The starting design is an 80-residue minibinder that lays two helices against a DUF7349 domain-containing protein from Tsarbombavirus.

Target sequence: MLIHEFFANKTVATYYGQVSFNEKGENDELPVEHQKELAKIDGYTFVDNAPKKAAPKKPASKAKAEDKEDKE

Starting design: VLNVTEQDLDDIIDEINELVKMVKAQPRPDPRLLMDLAMAGIAASILLTELKKNGRASPMKVAALRRRVRRLRRRVEALN

Backbone model:
């Protein structure tokens, strides 16, 4: 979810098209990759809101399983 | 105008958005024109952020942005 607290109820043209923010200054229509790129600009913030929707798969910790490692 | 207001930047942002819609209504929207409008939109958003954070935005940057948008408007209107 892309947030800009100063842009509630505004639409802003961006490199990825027009982004419309709701009353809370939130946009969830733009693809997550584009949201992350825009968050590099001062004033925009990316928040990962996905856990609410997809059951949080244990995530990421997958790294822990894979360690065949270092045999060198 | 000496002091840039939030409404001044909102008006600029609204004009940029209108121009983007006009370009996208073309059968083959010019990608260079869309990029130029996007750069103007980002510049406006940075100035509005600066105004809300610091209580002011550079009048010279706003004036330059207004001239840039006016030129973009002429390019968009020439598509008709």
């Amino acid at each position: 979810m892309l947030i800009h607290e100063f842009f509630a109820n505004k639409t802003v043209a961006t490199y990825y098209g027009q982004v419309s923010f709701n009353e809370k200054g939130e946009n969830d229509e733009l693809p997550v990759e584009h949201q992350k790129e825009l968050a590099k600009i001062d004033g925009y913030t990316f928040v990962d809101n996905a856990p609410k929707k997809a059951a949080p798969k244990k995530p990421a910790s997958k790294a822990k399983a894979e360690d065949k490692e270092d045999k060198e | 105008v000496l002091n840039v207001t939030e409404q001044d930047l909102d008006d600029i942002i609204d004009e940029i958005n209108e121009l983007v819609k006009m370009v996208k209504a073309q059968p083959r929207p010019d990608p260079r024109l869309l990029m130029d409008l996007a750069m103007a939109g980002i510049a406006a958003s940075i100035l509005l952020t600066e105004l809300k954070k610091n209580g002011r935005a550079s009048p010279m940057k706003v004036a330059a942005l207004r001239r840039r948008v006016r030129r973009l408007r002429r390019r968009v209107e020439a598509l008709n």

The binder's first helix makes mostly polar contacts with the target's strands. Its Asp10 forms a salt bridge with target Lys10, and its Asn17 hydrogen-bonds to target Gln18 and the backbone of Thr11 and Ala13. The second helix covers a more hydrophobic stretch of the target, running from Tyr15 past Ile41 to Phe7 and Phe6, where binder Lys53 also reaches target Asp42.

All structures and binding outcomes here come from prediction, and none has been measured. Each step alters the incumbent, the best design so far, and is judged against it. Changes always refer to binder residues.

The first step is Lys53Arg, at the lysine that rests on target Phe6 and pairs with Asp42. The variant is predicted to behave as a binder equivalent to the incumbent. Arginine keeps both contacts, so either long, positive side chain appears to serve. The starting design stays in place.

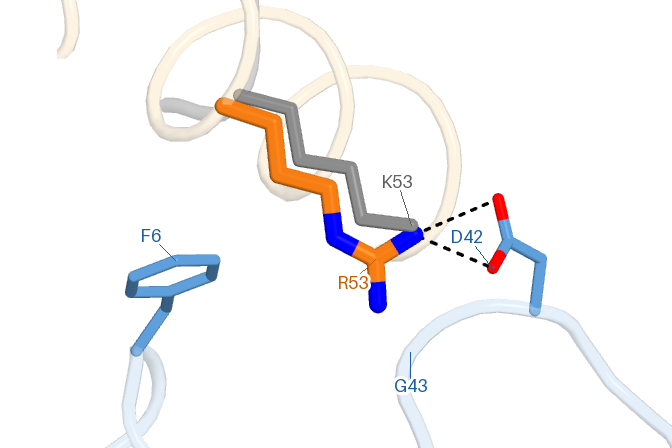
Lys53Arg beside target Phe6, Asp42 and Gly43, with the old side chain in gray, the new one in orange and target residues in blue. Dashes in these pictures mark polar contacts in a single prediction; the discussion ignores those that don't recur across predictions.

Glu6Lys/Asp10Glu/Met35Arg/Leu48Val involves both helices. Binder Glu6 grazes target Lys10 and Asp10 pairs with it, while Met35 lies on target Tyr15 and Leu48 on target Phe7 and Lys10. After these changes, the binder is expected to hold on about as tightly as the incumbent, which is retained. Lys6 and Arg35 find no steady partner, Glu10 touches target Lys10 without a salt bridge, and Val48 meets target Phe6 and Phe7. Binder Asp14 takes over the bridge, which may help offset the losses.

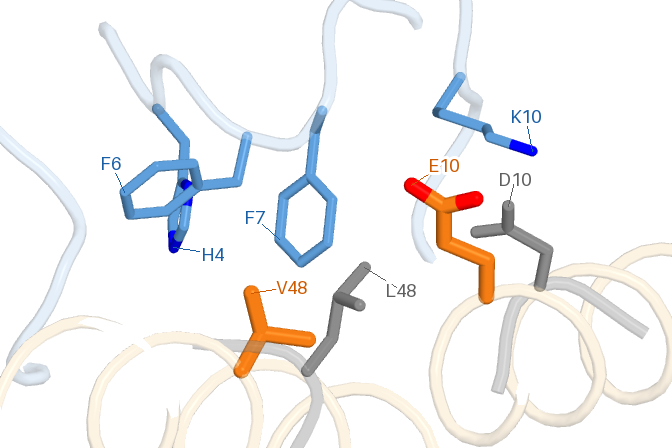
Leu48Val and Asp10Glu with target His4, Phe6, Phe7 and Lys10.

Asn17Glu/Ala38Leu/Ser45Asp/Lys52Met replaces the asparagine bonded to the target's strands, an alanine against target Thr14 and Tyr15, a serine bonded to target Tyr44, and a lysine on target Phe6. The predicted call is sharply reduced binding. No reliable pose emerges, but the chemistry suggests a cause: charged glutamate and aspartate cannot donate hydrogen bonds as asparagine and serine do, and leucine needs more room than alanine.

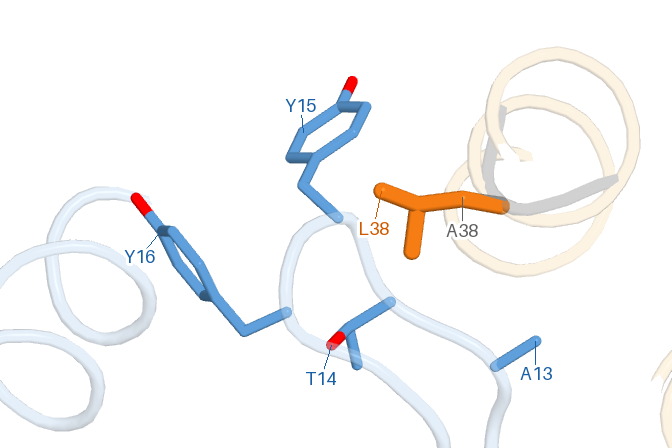
Ala38Leu, laid onto the incumbent's pose, with target Ala13, Thr14, Tyr15 and Tyr16.

In Ile16Tyr/Asn17Met/Met39Ile/Gly41Ile, Asn17 is exchanged along with Met39, which leans on target Tyr15, and Ile16 and Gly41, which both brush target Ala13. This variant is modelled as a severely compromised binder, and its placement is uncertain. Methionine cannot reproduce the amide's hydrogen bonds, and isoleucine may not fit where glycine sat, though neither effect is isolated.

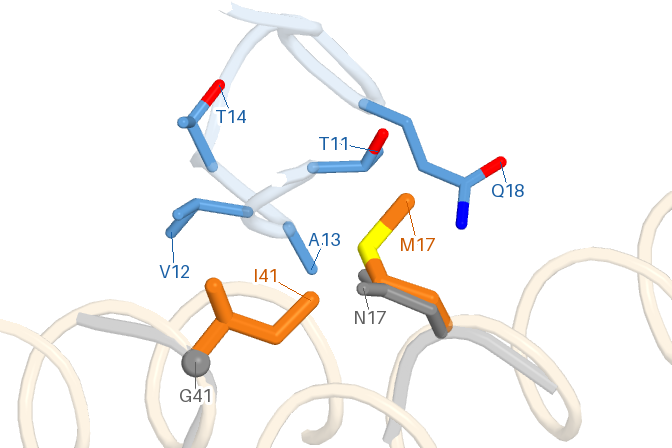
Asn17Met and Gly41Ile, superimposed on the incumbent's pose, with target Thr11 through Thr14 and Gln18.

Met39Tyr alters only the methionine that leans on target Tyr15. With it, the computed grip is about as tight as the incumbent's, and the change is not kept. The new ring also lies against Tyr15, apparently offering no more than the flexible methionine does.

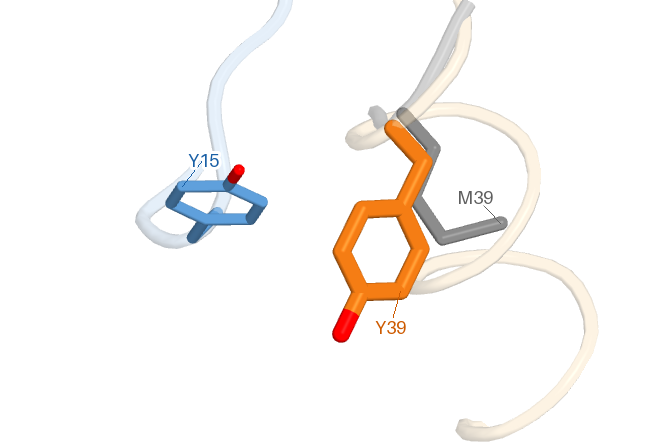
Met39Tyr next to target Tyr15.

Ile46Trp exchanges the binder isoleucine that sits against target Ile41. The prediction is that it reduces binding. The new contacts cannot be read with confidence, but a plausible explanation is that the broad, rigid indole overfills a place where two aliphatic side chains meet.

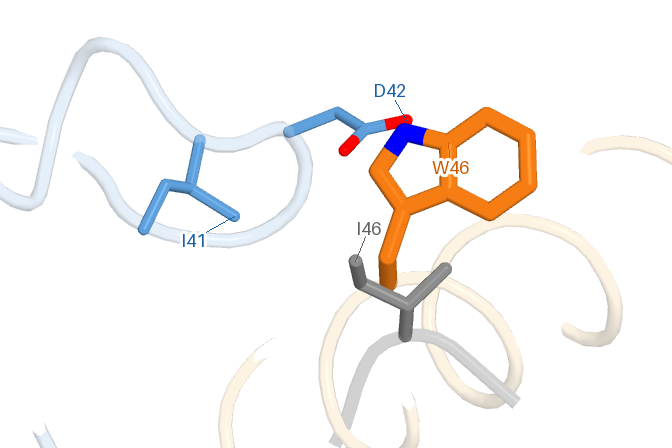
Ile46Trp with target Ile41 and Asp42.

Next comes Ile13Lys/Asn17Glu/Val20Ile/Ala38Leu. Binder Ile13 skims target Thr11, Asn17 bonds to the strand backbone, Val20 rests on target Gln18, and Ala38 faces target Thr14 and Tyr15. The variant is predicted to be a much poorer binder, with no dependable pose. It shares Asn17Glu and Ala38Leu with an earlier large loss, which casts suspicion on that pair without separating them.

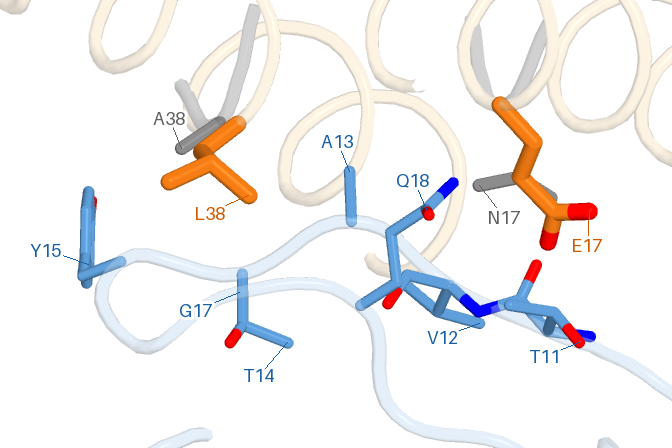
Asn17Glu and Ala38Leu, overlaid on the incumbent's pose, with target Thr11 through Tyr15, Gly17 and Gln18.

Ala38Ile acts alone on the alanine whose methyl group touches target Thr14 and Tyr15. After it, the binder is expected to hold the target more loosely than the incumbent does. The bound arrangement is unresolved, but the likely inference is that the helix passes too close to the target here to accommodate a branched side chain.

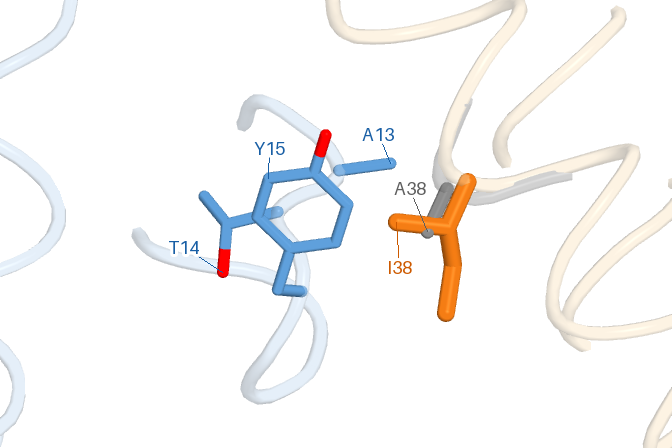
Ala38Ile with target Ala13, Thr14 and Tyr15.

Gln7Lys adds a positive charge to the first helix, at a glutamine with no lasting target contact. The predicted call is essentially no effect on binding. The lysine finds no partner either, presumably because the position lies outside the interface, and it is not carried forward.

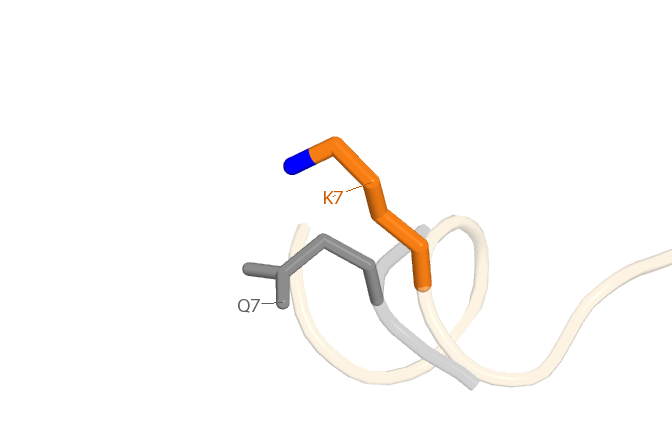
Gln7Lys, with no target residue near enough to be drawn.

Asp10Glu/Met35Gln/Leu37Val/Ile42Phe alters the salt bridge to target Lys10, a contact with Tyr15 and a glancing touch on Ala13, together with binder Ile42, which nestles among target Thr14, Tyr15 and Ile41. The variant is computed to be a compromised binder and cannot be placed securely. Phenylalanine may fit the isoleucine's niche badly, although the accompanying changes could contribute.

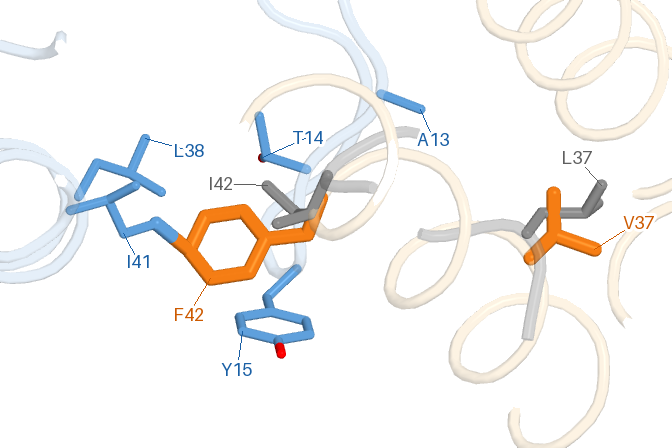
Ile42Phe and Leu37Val with target Ala13, Thr14, Tyr15, Leu38 and Ile41.

Gly41Leu/Ser45Phe/Thr49Ile/Lys52Arg runs along the second helix. Gly41 lies just within reach of target Val12 and Ala13, Ser45 and Thr49 hydrogen-bond to target Tyr44 and His4 respectively, and Lys52 covers target Phe6. The predicted hold is now far looser than the incumbent's, and no trustworthy pose results. Added bulk may prop the helix away from the target, while the hydroxyls that made those bonds are gone.

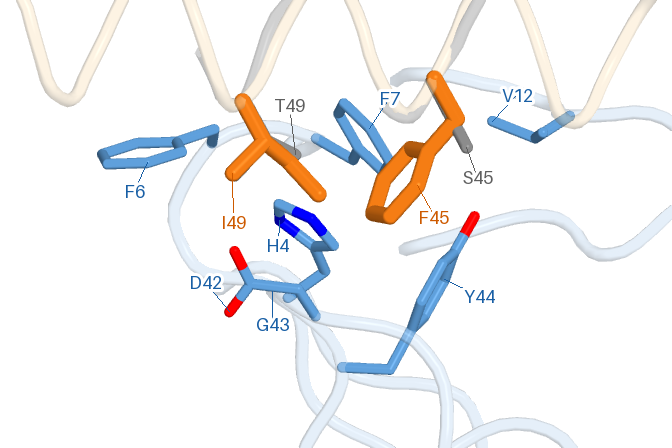
Ser45Phe and Thr49Ile, laid onto the incumbent's pose, with target His4, Phe6, Phe7, Val12 and Tyr44.

Lys24Leu replaces a first-helix lysine that only skirts target Gly17 and Gln18. By prediction, it leaves binding much as it is. Leucine makes no persistent contact, so little seems to be lost or gained, and the lysine stays.

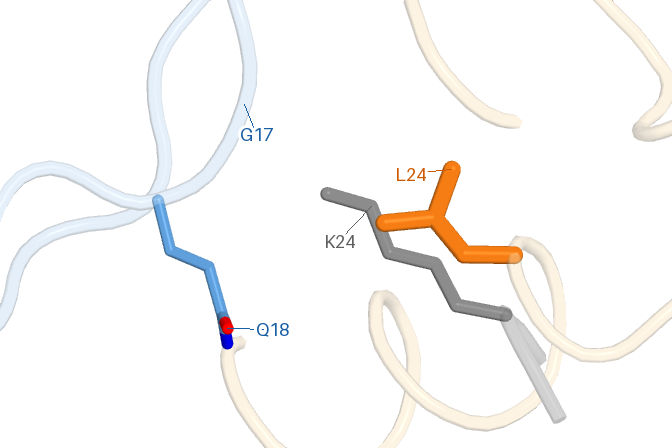
Lys24Leu near target Gly17 and Gln18.

Ile16Phe/Met39Ala/Ile42Thr/Lys53Gln affects a faint contact with target Ala13, the packing of binder Met39 and Ile42 around target Tyr15, and the salt bridge to target Asp42. The variant is modelled as a weaker binder, of uncertain orientation. Smaller side chains at 39 and 42 would bury less hydrophobic surface, and glutamine lacks the charge for a salt bridge, so several losses may add up.

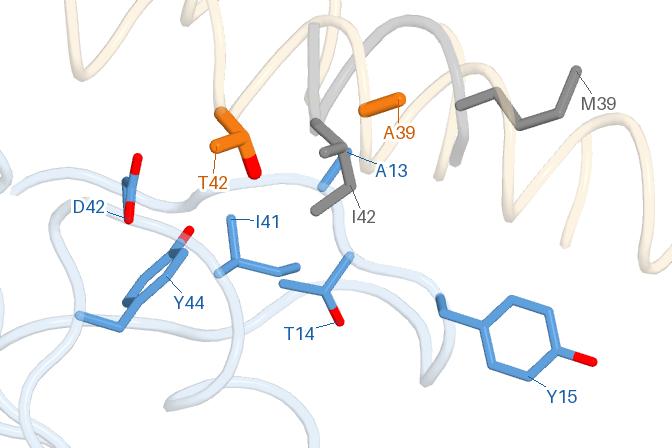
Ile42Thr and Met39Ala with target Ala13, Thr14, Tyr15, Ile41, Asp42 and Tyr44.

Gly41His/Ser45Val/Ile46Leu/Thr49Ser changes the residues that face, in order, target Val12 and Ala13, Phe7 and Tyr44, Ile41, and His4 and Phe6. Afterward, the binder is expected to hold on far more loosely than the incumbent. Without a credible pose the cause stays open, but histidine may crowd the strand and valine cannot make the serine's hydrogen bond. Every variant that enlarges binder Gly41 has fared much worse, always in company with other changes.

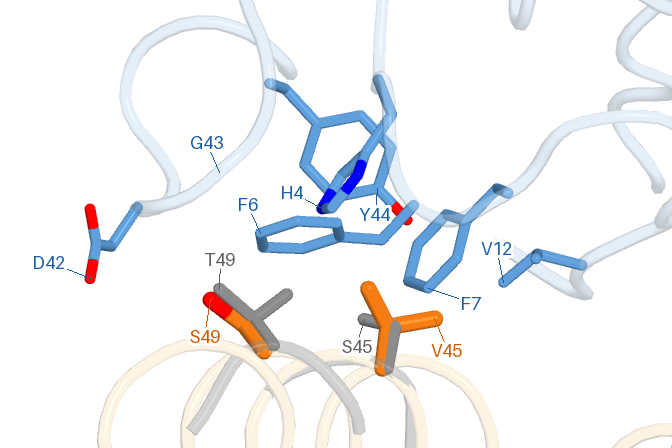
Thr49Ser and Ser45Val, superimposed on the incumbent's pose, with target His4, Phe6, Phe7, Val12 and Tyr44.

Ala38Gly removes the methyl group that touches target Thr14 and Tyr15. The predicted call is enhanced binding, and this variant becomes the incumbent. Glycine itself only brushes target Ala13, Thr14 and Tyr15, but the backbone of binder Ile42 gains a hydrogen bond with the backbone of target Ala13. Glycine usually costs a helix some stability, so a closer approach probably repays that cost. The same reading fits the losses seen with isoleucine here and with the leucine-bearing variants.

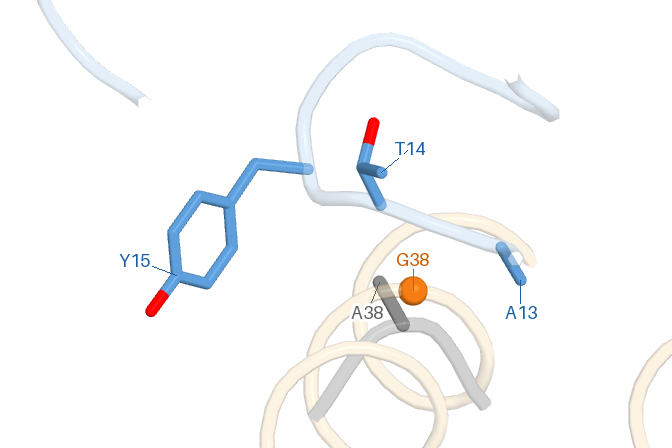
Ala38Gly with target Ala13, Thr14 and Tyr15.

With Gly38 carried forward, the next step is Met35Ser/Ile42Tyr/Ser45Pro/Lys52Ile. Met35 and Ile42 both lie against target Tyr15, Ser45 engages target Phe7 and Tyr44, and Lys52 rests on target Phe6. The variant is predicted to be a badly compromised binder, with no well-defined pose. Proline could distort the helix in mid-interface and tyrosine could overfill the niche at 42, but their shares cannot be told apart.

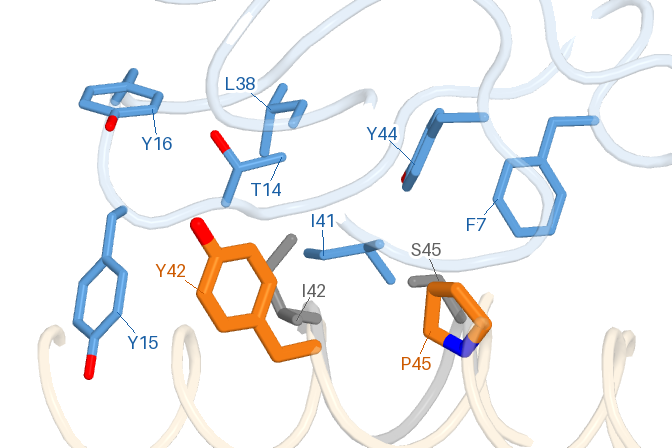
Ile42Tyr and Ser45Pro with target Phe7, Thr14, Tyr15, Tyr16, Leu38, Ile41 and Tyr44.

Lys53Arg recurs on the Gly38 background, where the lysine still touches target Phe6 and pairs with Asp42. The computed hold is about as tight as that of the incumbent, which remains. Arginine keeps the salt bridge but no longer lies on Phe6, suggesting that this bit of packing matters little.

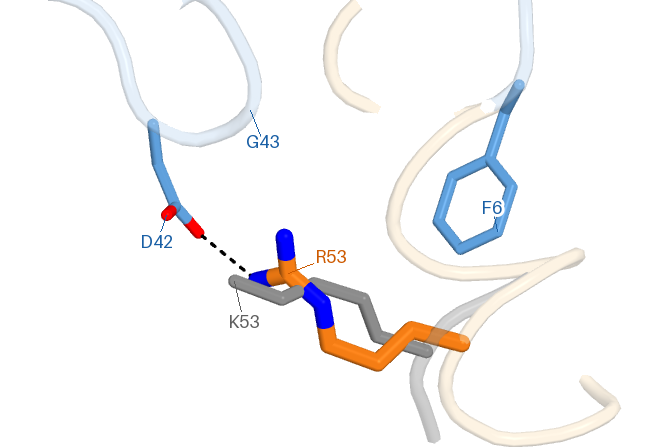
Lys53Arg with target Phe6, Asp42 and Gly43.

Met39Lys puts a charged residue in place of the methionine on target Tyr15. The predicted call is no appreciable difference in binding, and methionine is kept. Lysine still lies against the ring, probably through its methylene groups. Methionine, tyrosine and lysine thus all seem long enough to supply this contact.

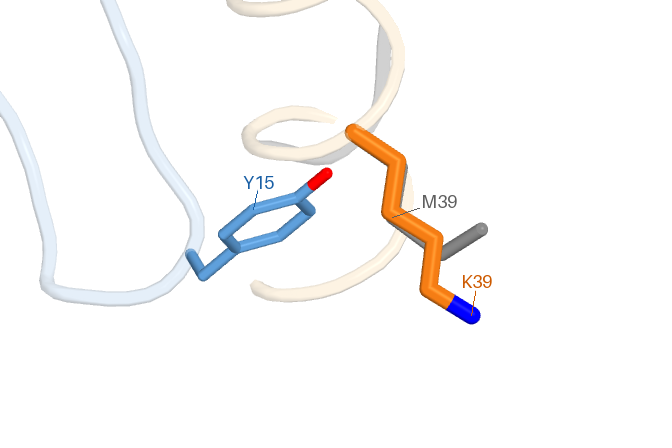
Met39Lys next to target Tyr15.

In Val1Ser/Lys21Asp/Leu48Tyr/Lys53Arg, the loop residue Val1 and the first-helix residue Lys21 have no steady partners beforehand. Leu48 sits on target Phe7 and Lys10, and Lys53 meets target Phe6 and Asp42. The variant is predicted to behave as a greatly improved binder and becomes the incumbent. Tyr48 now spans target Phe6, Phe7 and Lys10, while Asp21 and the unchanged binder Lys24 both hydrogen-bond to target Gln18. Arg53 keeps the lysine's contacts, Ser1 stays free, and binder Thr49 loses its packing against target His4 but keeps the hydrogen bond. Since Lys53Arg alone is neutral, the wider aromatic contact and the new polar bonds are the likeliest contributors, though no variant isolates either.

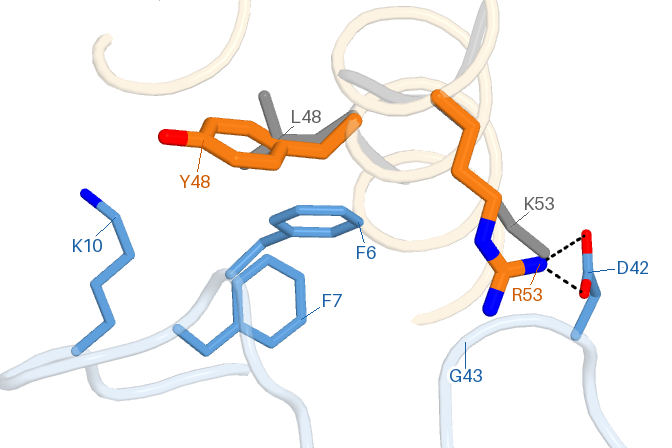
Lys53Arg and Leu48Tyr with target Phe6, Phe7, Lys10, Asp42 and Gly43.

The best design of the series carries Val1Ser/Lys21Asp/Ala38Gly/Leu48Tyr/Lys53Arg. It is predicted to bind far better than the start, and its interface is modelled with confidence.

Final design: SLNVTEQDLDDIIDEINELVDMVKAQPRPDPRLLMDLGMAGIAASILYTELKRNGRASPMKVAALRRRVRRLRRRVEALN

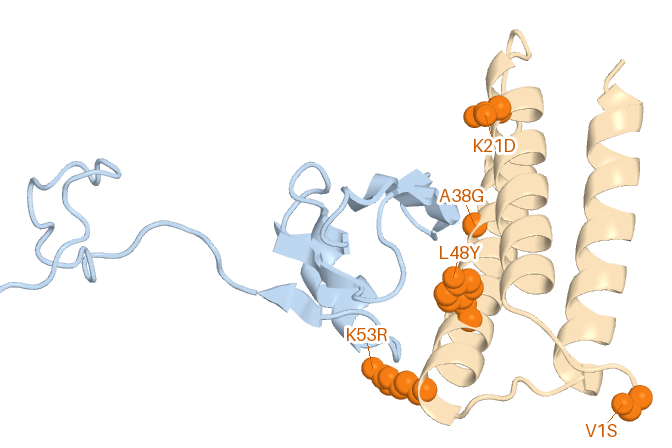
The whole final complex, with the target in pale blue, the binder in pale orange and side chains that differ from the start as orange spheres.

Against this target, the predictions favor a second helix that can lie close to the surface. The clearest evidence is at binder position 38, where glycine outranks alanine and alanine outranks isoleucine. Isoleucines at 42 and 46 supply aliphatic packing on target Ile41, and the small hydroxyl residues Ser45 and Thr49 bond to target Tyr44 and His4. In the best design, binder Tyr48 covers the target's Phe6 and Phe7, with binder Lys52 alongside. Either lysine or arginine at 53 serves target Asp42. The contacts of positions 35 and 39 with target Tyr15 look more forgiving, and 39 accepts several long side chains.

On the first helix, the favored pattern is largely polar: an acidic residue for target Lys10, Asn17 for the strand backbone, and Asp21 and Lys24 joining Val20 around target Gln18. The predictions argue directly against bulk at binder position 38 and tryptophan at 46. On the less specific evidence of combined changes, they also discourage replacing the binder's Asn17, Ile42 or Ser45, or giving its Gly41 a large side chain.